Side-chain substitutions in an antibody Fv against a Sphingomonadales antibiotic biosynthesis monooxygenase

Target, antibiotic biosynthesis monooxygenase: MSALLLITGTIQLPAEKLPEARAAMAEMIRASRAEPGCLHYSYAQDILVPDIIHVTEKWASADALAVHFASDHIVQWRRTWADLGISDRDLTLYEISSHRPT

Starting Fv, numbered sequentially along each chain: VH: QVHLVQSGSELKKPGASVKVSCKASGYTVKKYPTKWVRQAPGQGLEWMGWIFGLIGALAYAQGFTGRFVFSLDTSVDTAFLEISSLKTEDTGIYYCATRVVNDNVRSYYYNRRKIVWGRGTLVTVSS VL: QSVLTQPPSASGTPGQSVNISCSGSSSKYGNLKIYWYQQLPGTAPKLLIYRNDKRPSGVPDRFSGSKSDTSASLAISGLRSEDEADYYCATEDGDIDGLLFGGGTKLTVL

All structures and outcomes here came from computational prediction rather than measurement, and real binding may differ.

The first variant combined L to I at VH position 54, N to D at VL position 31 and R to G at VL position 51. Calculations indicated that it strongly disfavored complex formation. VL D31 traded backbone hydrogen bonds to target A82 and D83 for a salt bridge with target K17. VL G51 gave up arginine's bonds to target Q12 and D88, and VH I54 lost target L93. No single substitution could be blamed, and the starting design remained the incumbent.

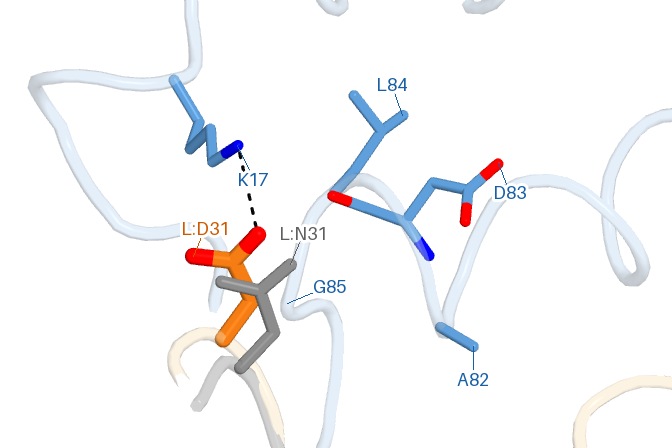
N to D at VL position 31 with target K17, A82, D83 and G85, showing the old side chain in gray, the new in orange and the target in blue. Dashes in these pictures mark polar contacts in a single prediction; some don't hold up in repeat predictions, and the text doesn't count them.

Y to S at VH position 108 was predicted to be neutral for binding and was not kept. The tyrosine had rested against target T10 and H54, whereas serine made no lasting contact, suggesting that this packing was dispensable.

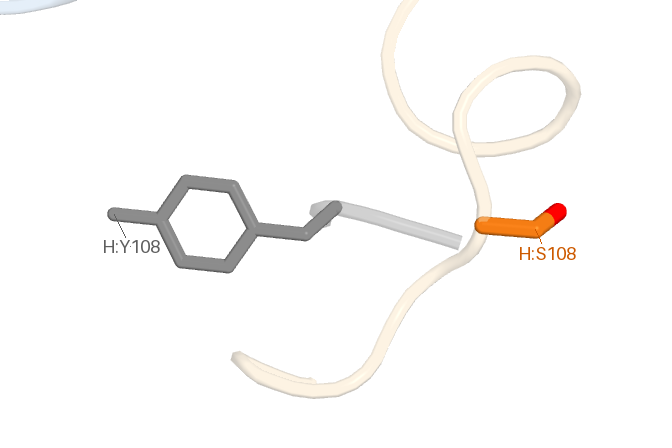
Y to S at VH position 108, with the old binder laid onto the new pose and no target residue near enough to draw.

With L to P at VH position 54, N to V at VL position 31 and Y to F at VL position 35, predicted binding was far poorer. No reliable complex emerged. The VL substitutions removed groups that had hydrogen-bonded to target A82, D83 and D88, and proline may have distorted CDR-H2.

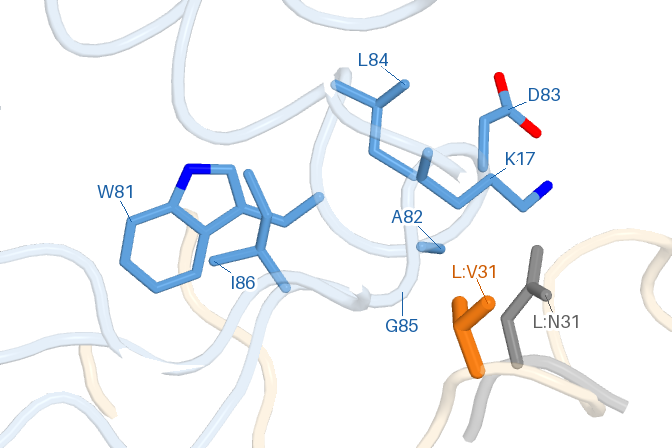
N to V at VL position 31, laid onto the earlier pose near target A82, D83 and G85.

When the binder took on L to M at VH position 54, its modelled engagement was preserved. Methionine, also nonpolar, lay against target L93 and E95 as leucine had. The incumbent stayed.

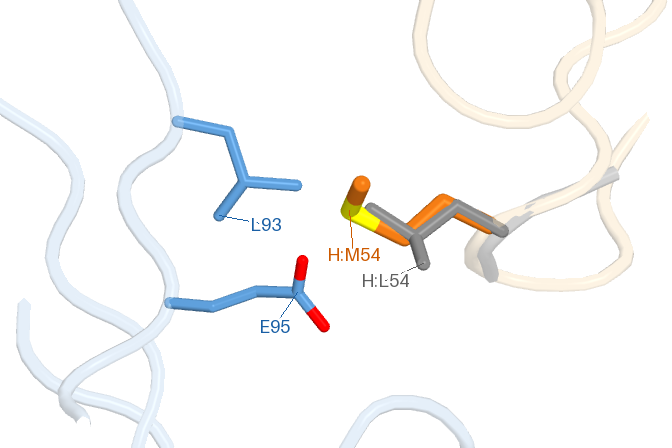
L to M at VH position 54 with target L93 and E95.

With I to W at VH position 55, the binder was predicted to bind far less tightly and could not be placed reliably. Isoleucine had packed against helical target residues L65 and F69, where the indole was probably too bulky.

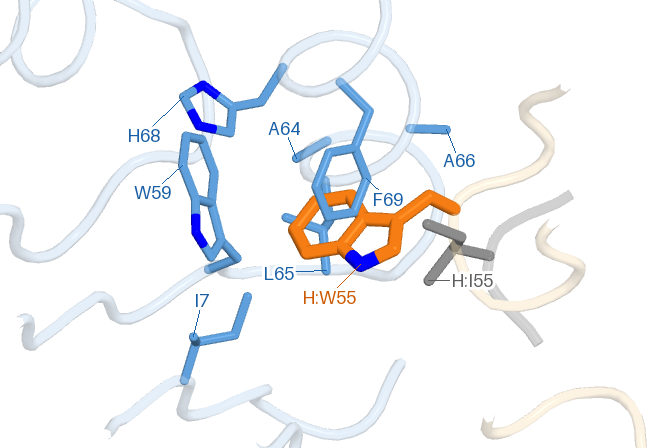
I to W at VH position 55, laid onto the earlier pose near target L65, A66 and F69.

Calculations indicated that K to L at VL position 33 disfavored complex formation. Leucine touched target Q12 and S87 but could not make lysine's hydrogen bond to S87. This polar patch seemed to suit a polar side chain.

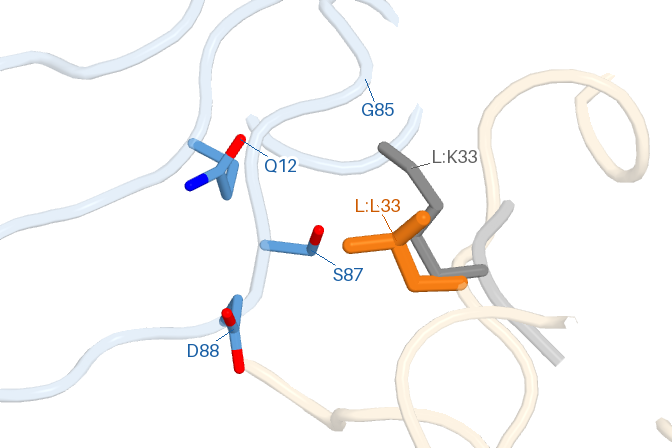
K to L at VL position 33 with target Q12, G85, S87 and D88.

E to N at VL position 92 was computed to be detrimental. Glutamate in CDR-L3 had sat near the like charge of target D88, but it had also hydrogen-bonded to that residue's backbone and packed against target S87. Asparagine only grazed target W81 and D88, so it apparently removed the repulsion without replacing the useful contacts.

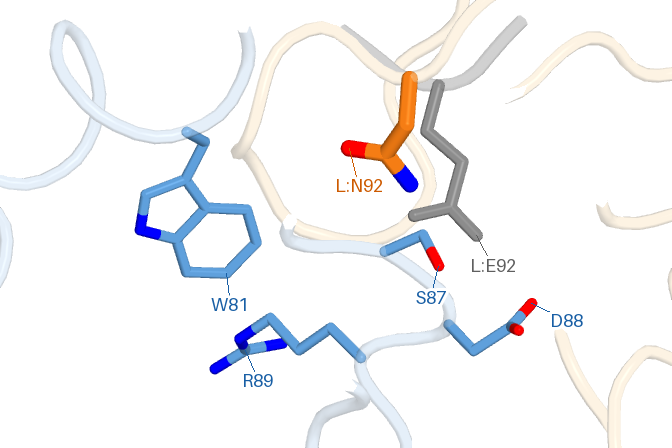
E to N at VL position 92 with target W81, S87, D88 and R89.

With E to L at VL position 92, predicted binding was better. Leucine also shed the charge and the hydrogen bond, but it packed against target W81 and I86, while VH R113 gained a salt bridge with target D90. The contrast with asparagine suggested that nonpolar packing made the difference. This variant became the incumbent.

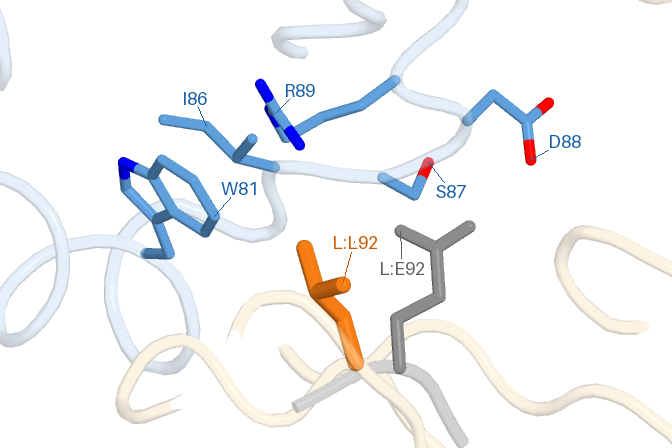
E to L at VL position 92 with target W81, I86, S87 and D88.

When VH took on L to R at position 54, I to L at position 55 and N to E at position 111, modelled engagement was severely impaired. VH R54 formed a salt bridge with target E95 while VH K31 lost its own, perhaps through competition. VH L55 kept target L65 and F69 but lost A62, and VH position 111 had no stable contact before or after.

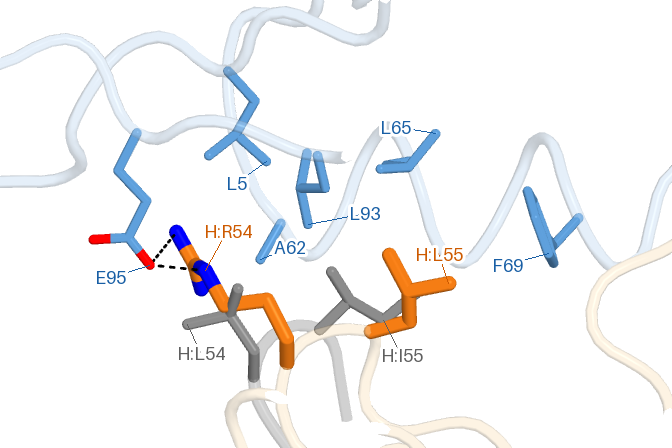
L to R at VH position 54 and I to L at VH position 55 with target A62, L65, F69 and E95.

With V to T at VH position 101, the binder was expected to bind about as tightly. These similarly shaped residues both merely brushed target T92, and valine was retained.

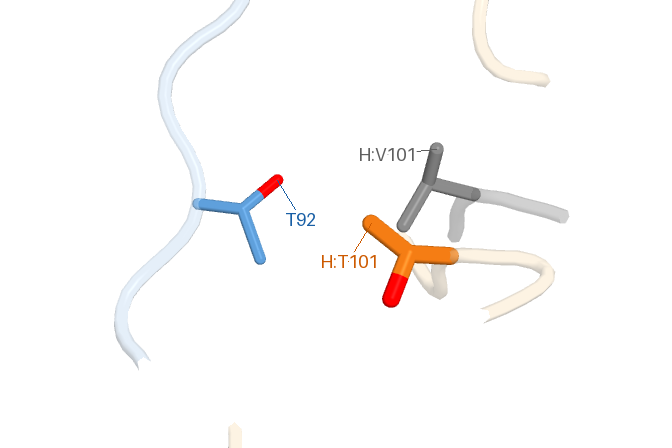
V to T at VH position 101 with target T92.

Calculations indicated that W to S at position 50, I to Y at position 55 and Y to T at position 109, all in VH, together strongly disfavored the complex. No dependable pose was found. Of the original residues, only VH I55 had packed firmly on the target. Crowding by tyrosine would echo the tryptophan result, though it was not tested alone.

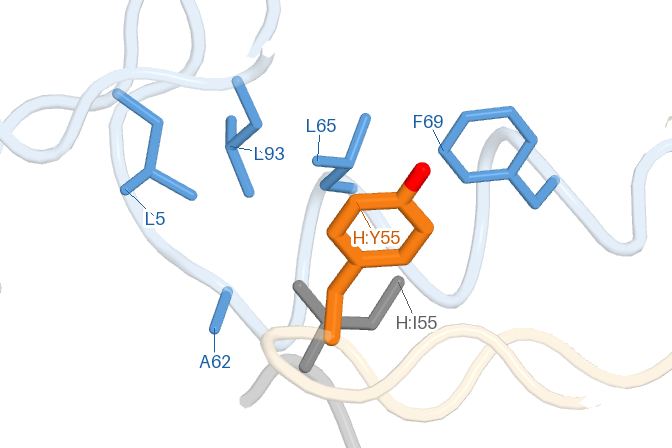
I to Y at VH position 55 with target A62, L65 and F69.

Combining R to N at VH position 113, N to E at VL position 31 and Y to A at VL position 35 was predicted to be highly detrimental, leaving no credible complex. VH R113 had bonded to target D90, L91 and T92, and VL Y35 to target D88. Their shorter replacements probably could not reach, while VL E31 put an acid where asparagine had met target D83.

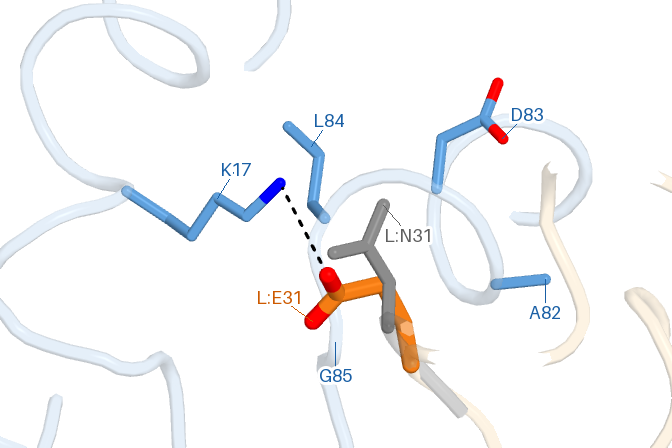
N to E at VL position 31 with target K17, A82 and D83.

With I to S at VH position 55, Y to S at VH position 110 and G to K at VL position 94, predicted binding was much poorer and the pose was uncertain. The serines replaced residues that had packed on the target helix and target D88, respectively. Lysine may also have brought unwelcome bulk and charge near target R78.

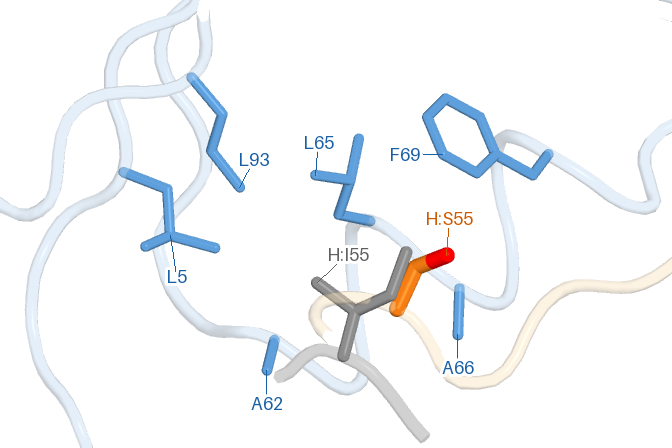
I to S at VH position 55, laid onto the earlier pose near target A62, L65 and F69.

When the binder took on L to I at VH position 54 alone, modelled engagement was preserved, and the incumbent stood. Both isomers packed against target E95. This pointed to the VL substitutions as the likelier cause of the first variant's decline, although the background now differed.

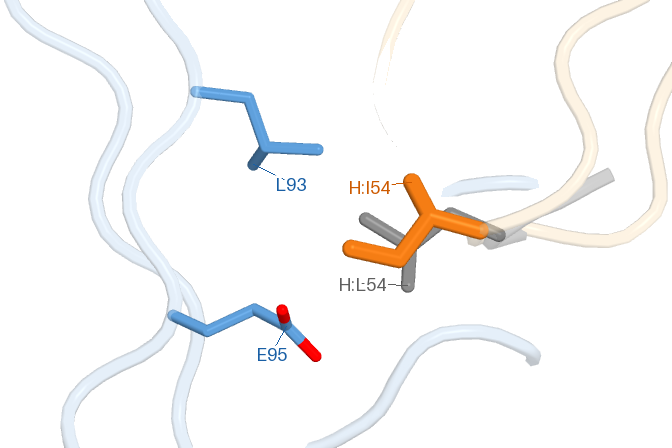
L to I at VH position 54 with target L93 and E95.

With V to I at VH position 101, R to L at VH position 113 and R to Q at VL position 51, the binder was predicted to bind far less tightly. VH I101, like valine, only skimmed target T92. VH L113 still touched target D90 but lost the salt bridge and hydrogen bonds, and VL Q51 lost hold of target Q12, S87 and D88. Removing both positive charges from this acidic stretch was the likely cost.

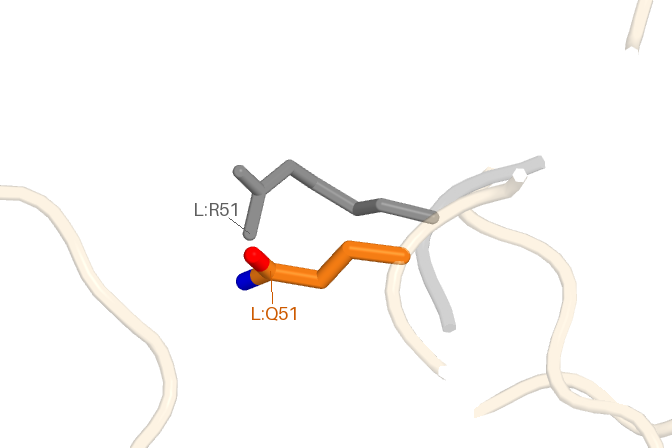
R to Q at VL position 51, with the old binder laid onto the new pose and no target residue near enough to draw.

Calculations indicated that G to A at VL position 94 favored complex formation. Glycine had been only marginally in contact with target R78 and W81. Alanine packed against both and hydrogen-bonded to R78 through its backbone, so its methyl group probably filled a small gap. This variant became the incumbent.

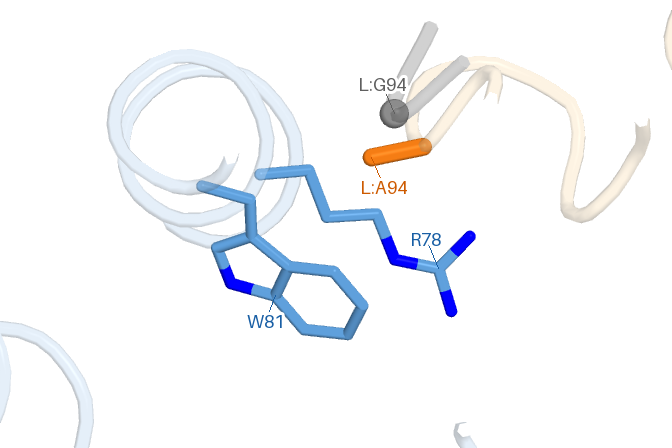
G to A at VL position 94 with target R78 and W81.

Together, L to F at VH position 54, A to V at VH position 57 and D to L at VL position 95 were predicted to be beneficial. VH F54 extended its packing from target E95 to L5 and L93, and VH V57 reached target A66, which alanine had not. VL L95 settled on target V75, whereas aspartate had only brushed target R78 and R79. Each added nonpolar contact, but none could be credited individually. All were carried into the new incumbent.

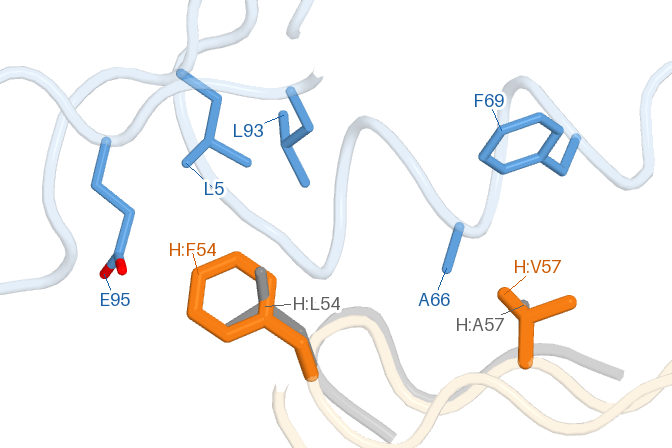
L to F at VH position 54 and A to V at VH position 57 with target L5, A66, L93 and E95.

With Y to G at VH position 110, predicted binding was comparable. Tyrosine had only grazed target D88, and glycine did likewise with target D90, so little seemed to depend on the ring. The incumbent was kept.

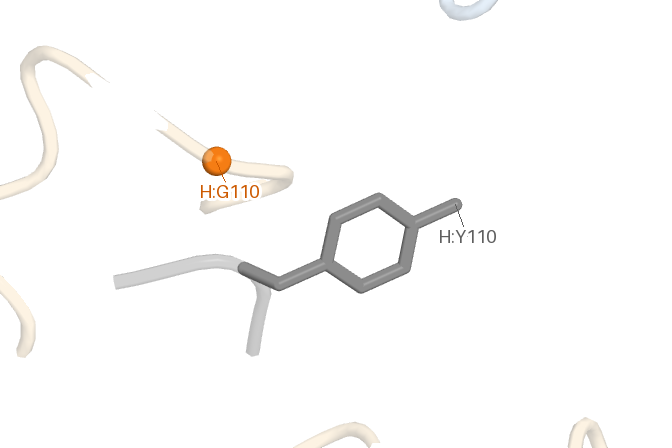
Y to G at VH position 110, with the old binder laid onto the new pose and no target residue near enough to draw.

The best design thus carried VH F54 and V57 and VL L92, A94 and L95, and it was predicted to bind far better than the start.

Its sequence was: VH: QVHLVQSGSELKKPGASVKVSCKASGYTVKKYPTKWVRQAPGQGLEWMGWIFGFIGVLAYAQGFTGRFVFSLDTSVDTAFLEISSLKTEDTGIYYCATRVVNDNVRSYYYNRRKIVWGRGTLVTVSS VL: QSVLTQPPSASGTPGQSVNISCSGSSSKYGNLKIYWYQQLPGTAPKLLIYRNDKRPSGVPDRFSGSKSDTSASLAISGLRSEDEADYYCATLDALIDGLLFGGGTKLTVL

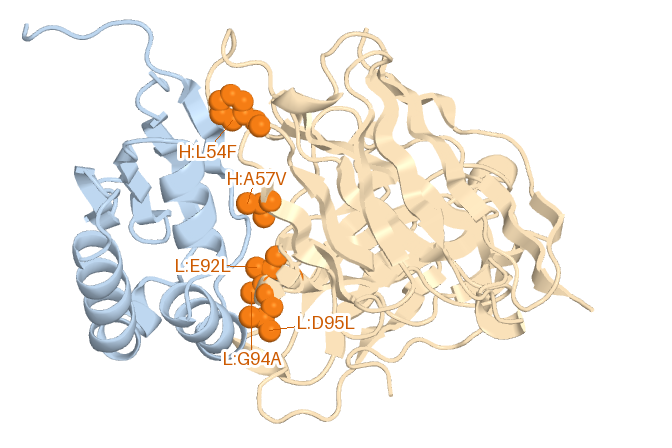
The final complex, with the target pale blue, the binder pale orange and the substituted side chains as orange spheres.

Overall, the predictions favored nonpolar packing on both sides of a polar center. In CDR-H2, they favored isoleucine at VH position 55 against target A62, L65 and F69, and a hydrophobic residue at VH position 54 over target L93 and E95. In CDR-L3, they favored leucine at VL position 92 and alanine at VL position 94 against target W81. VH F54, VH V57 and VL L95 were supported only as a group.

Between these patches, the favored designs kept VL R51 and Y35 on target D88, VH R113 on target D90 and VL N31 on target D83, although these were only ever changed in combinations. The predictions argued against large aromatics at VH position 55, leucine in place of VL K33, asparagine at VL position 92, and stripping the polar partners from target D88 and D90.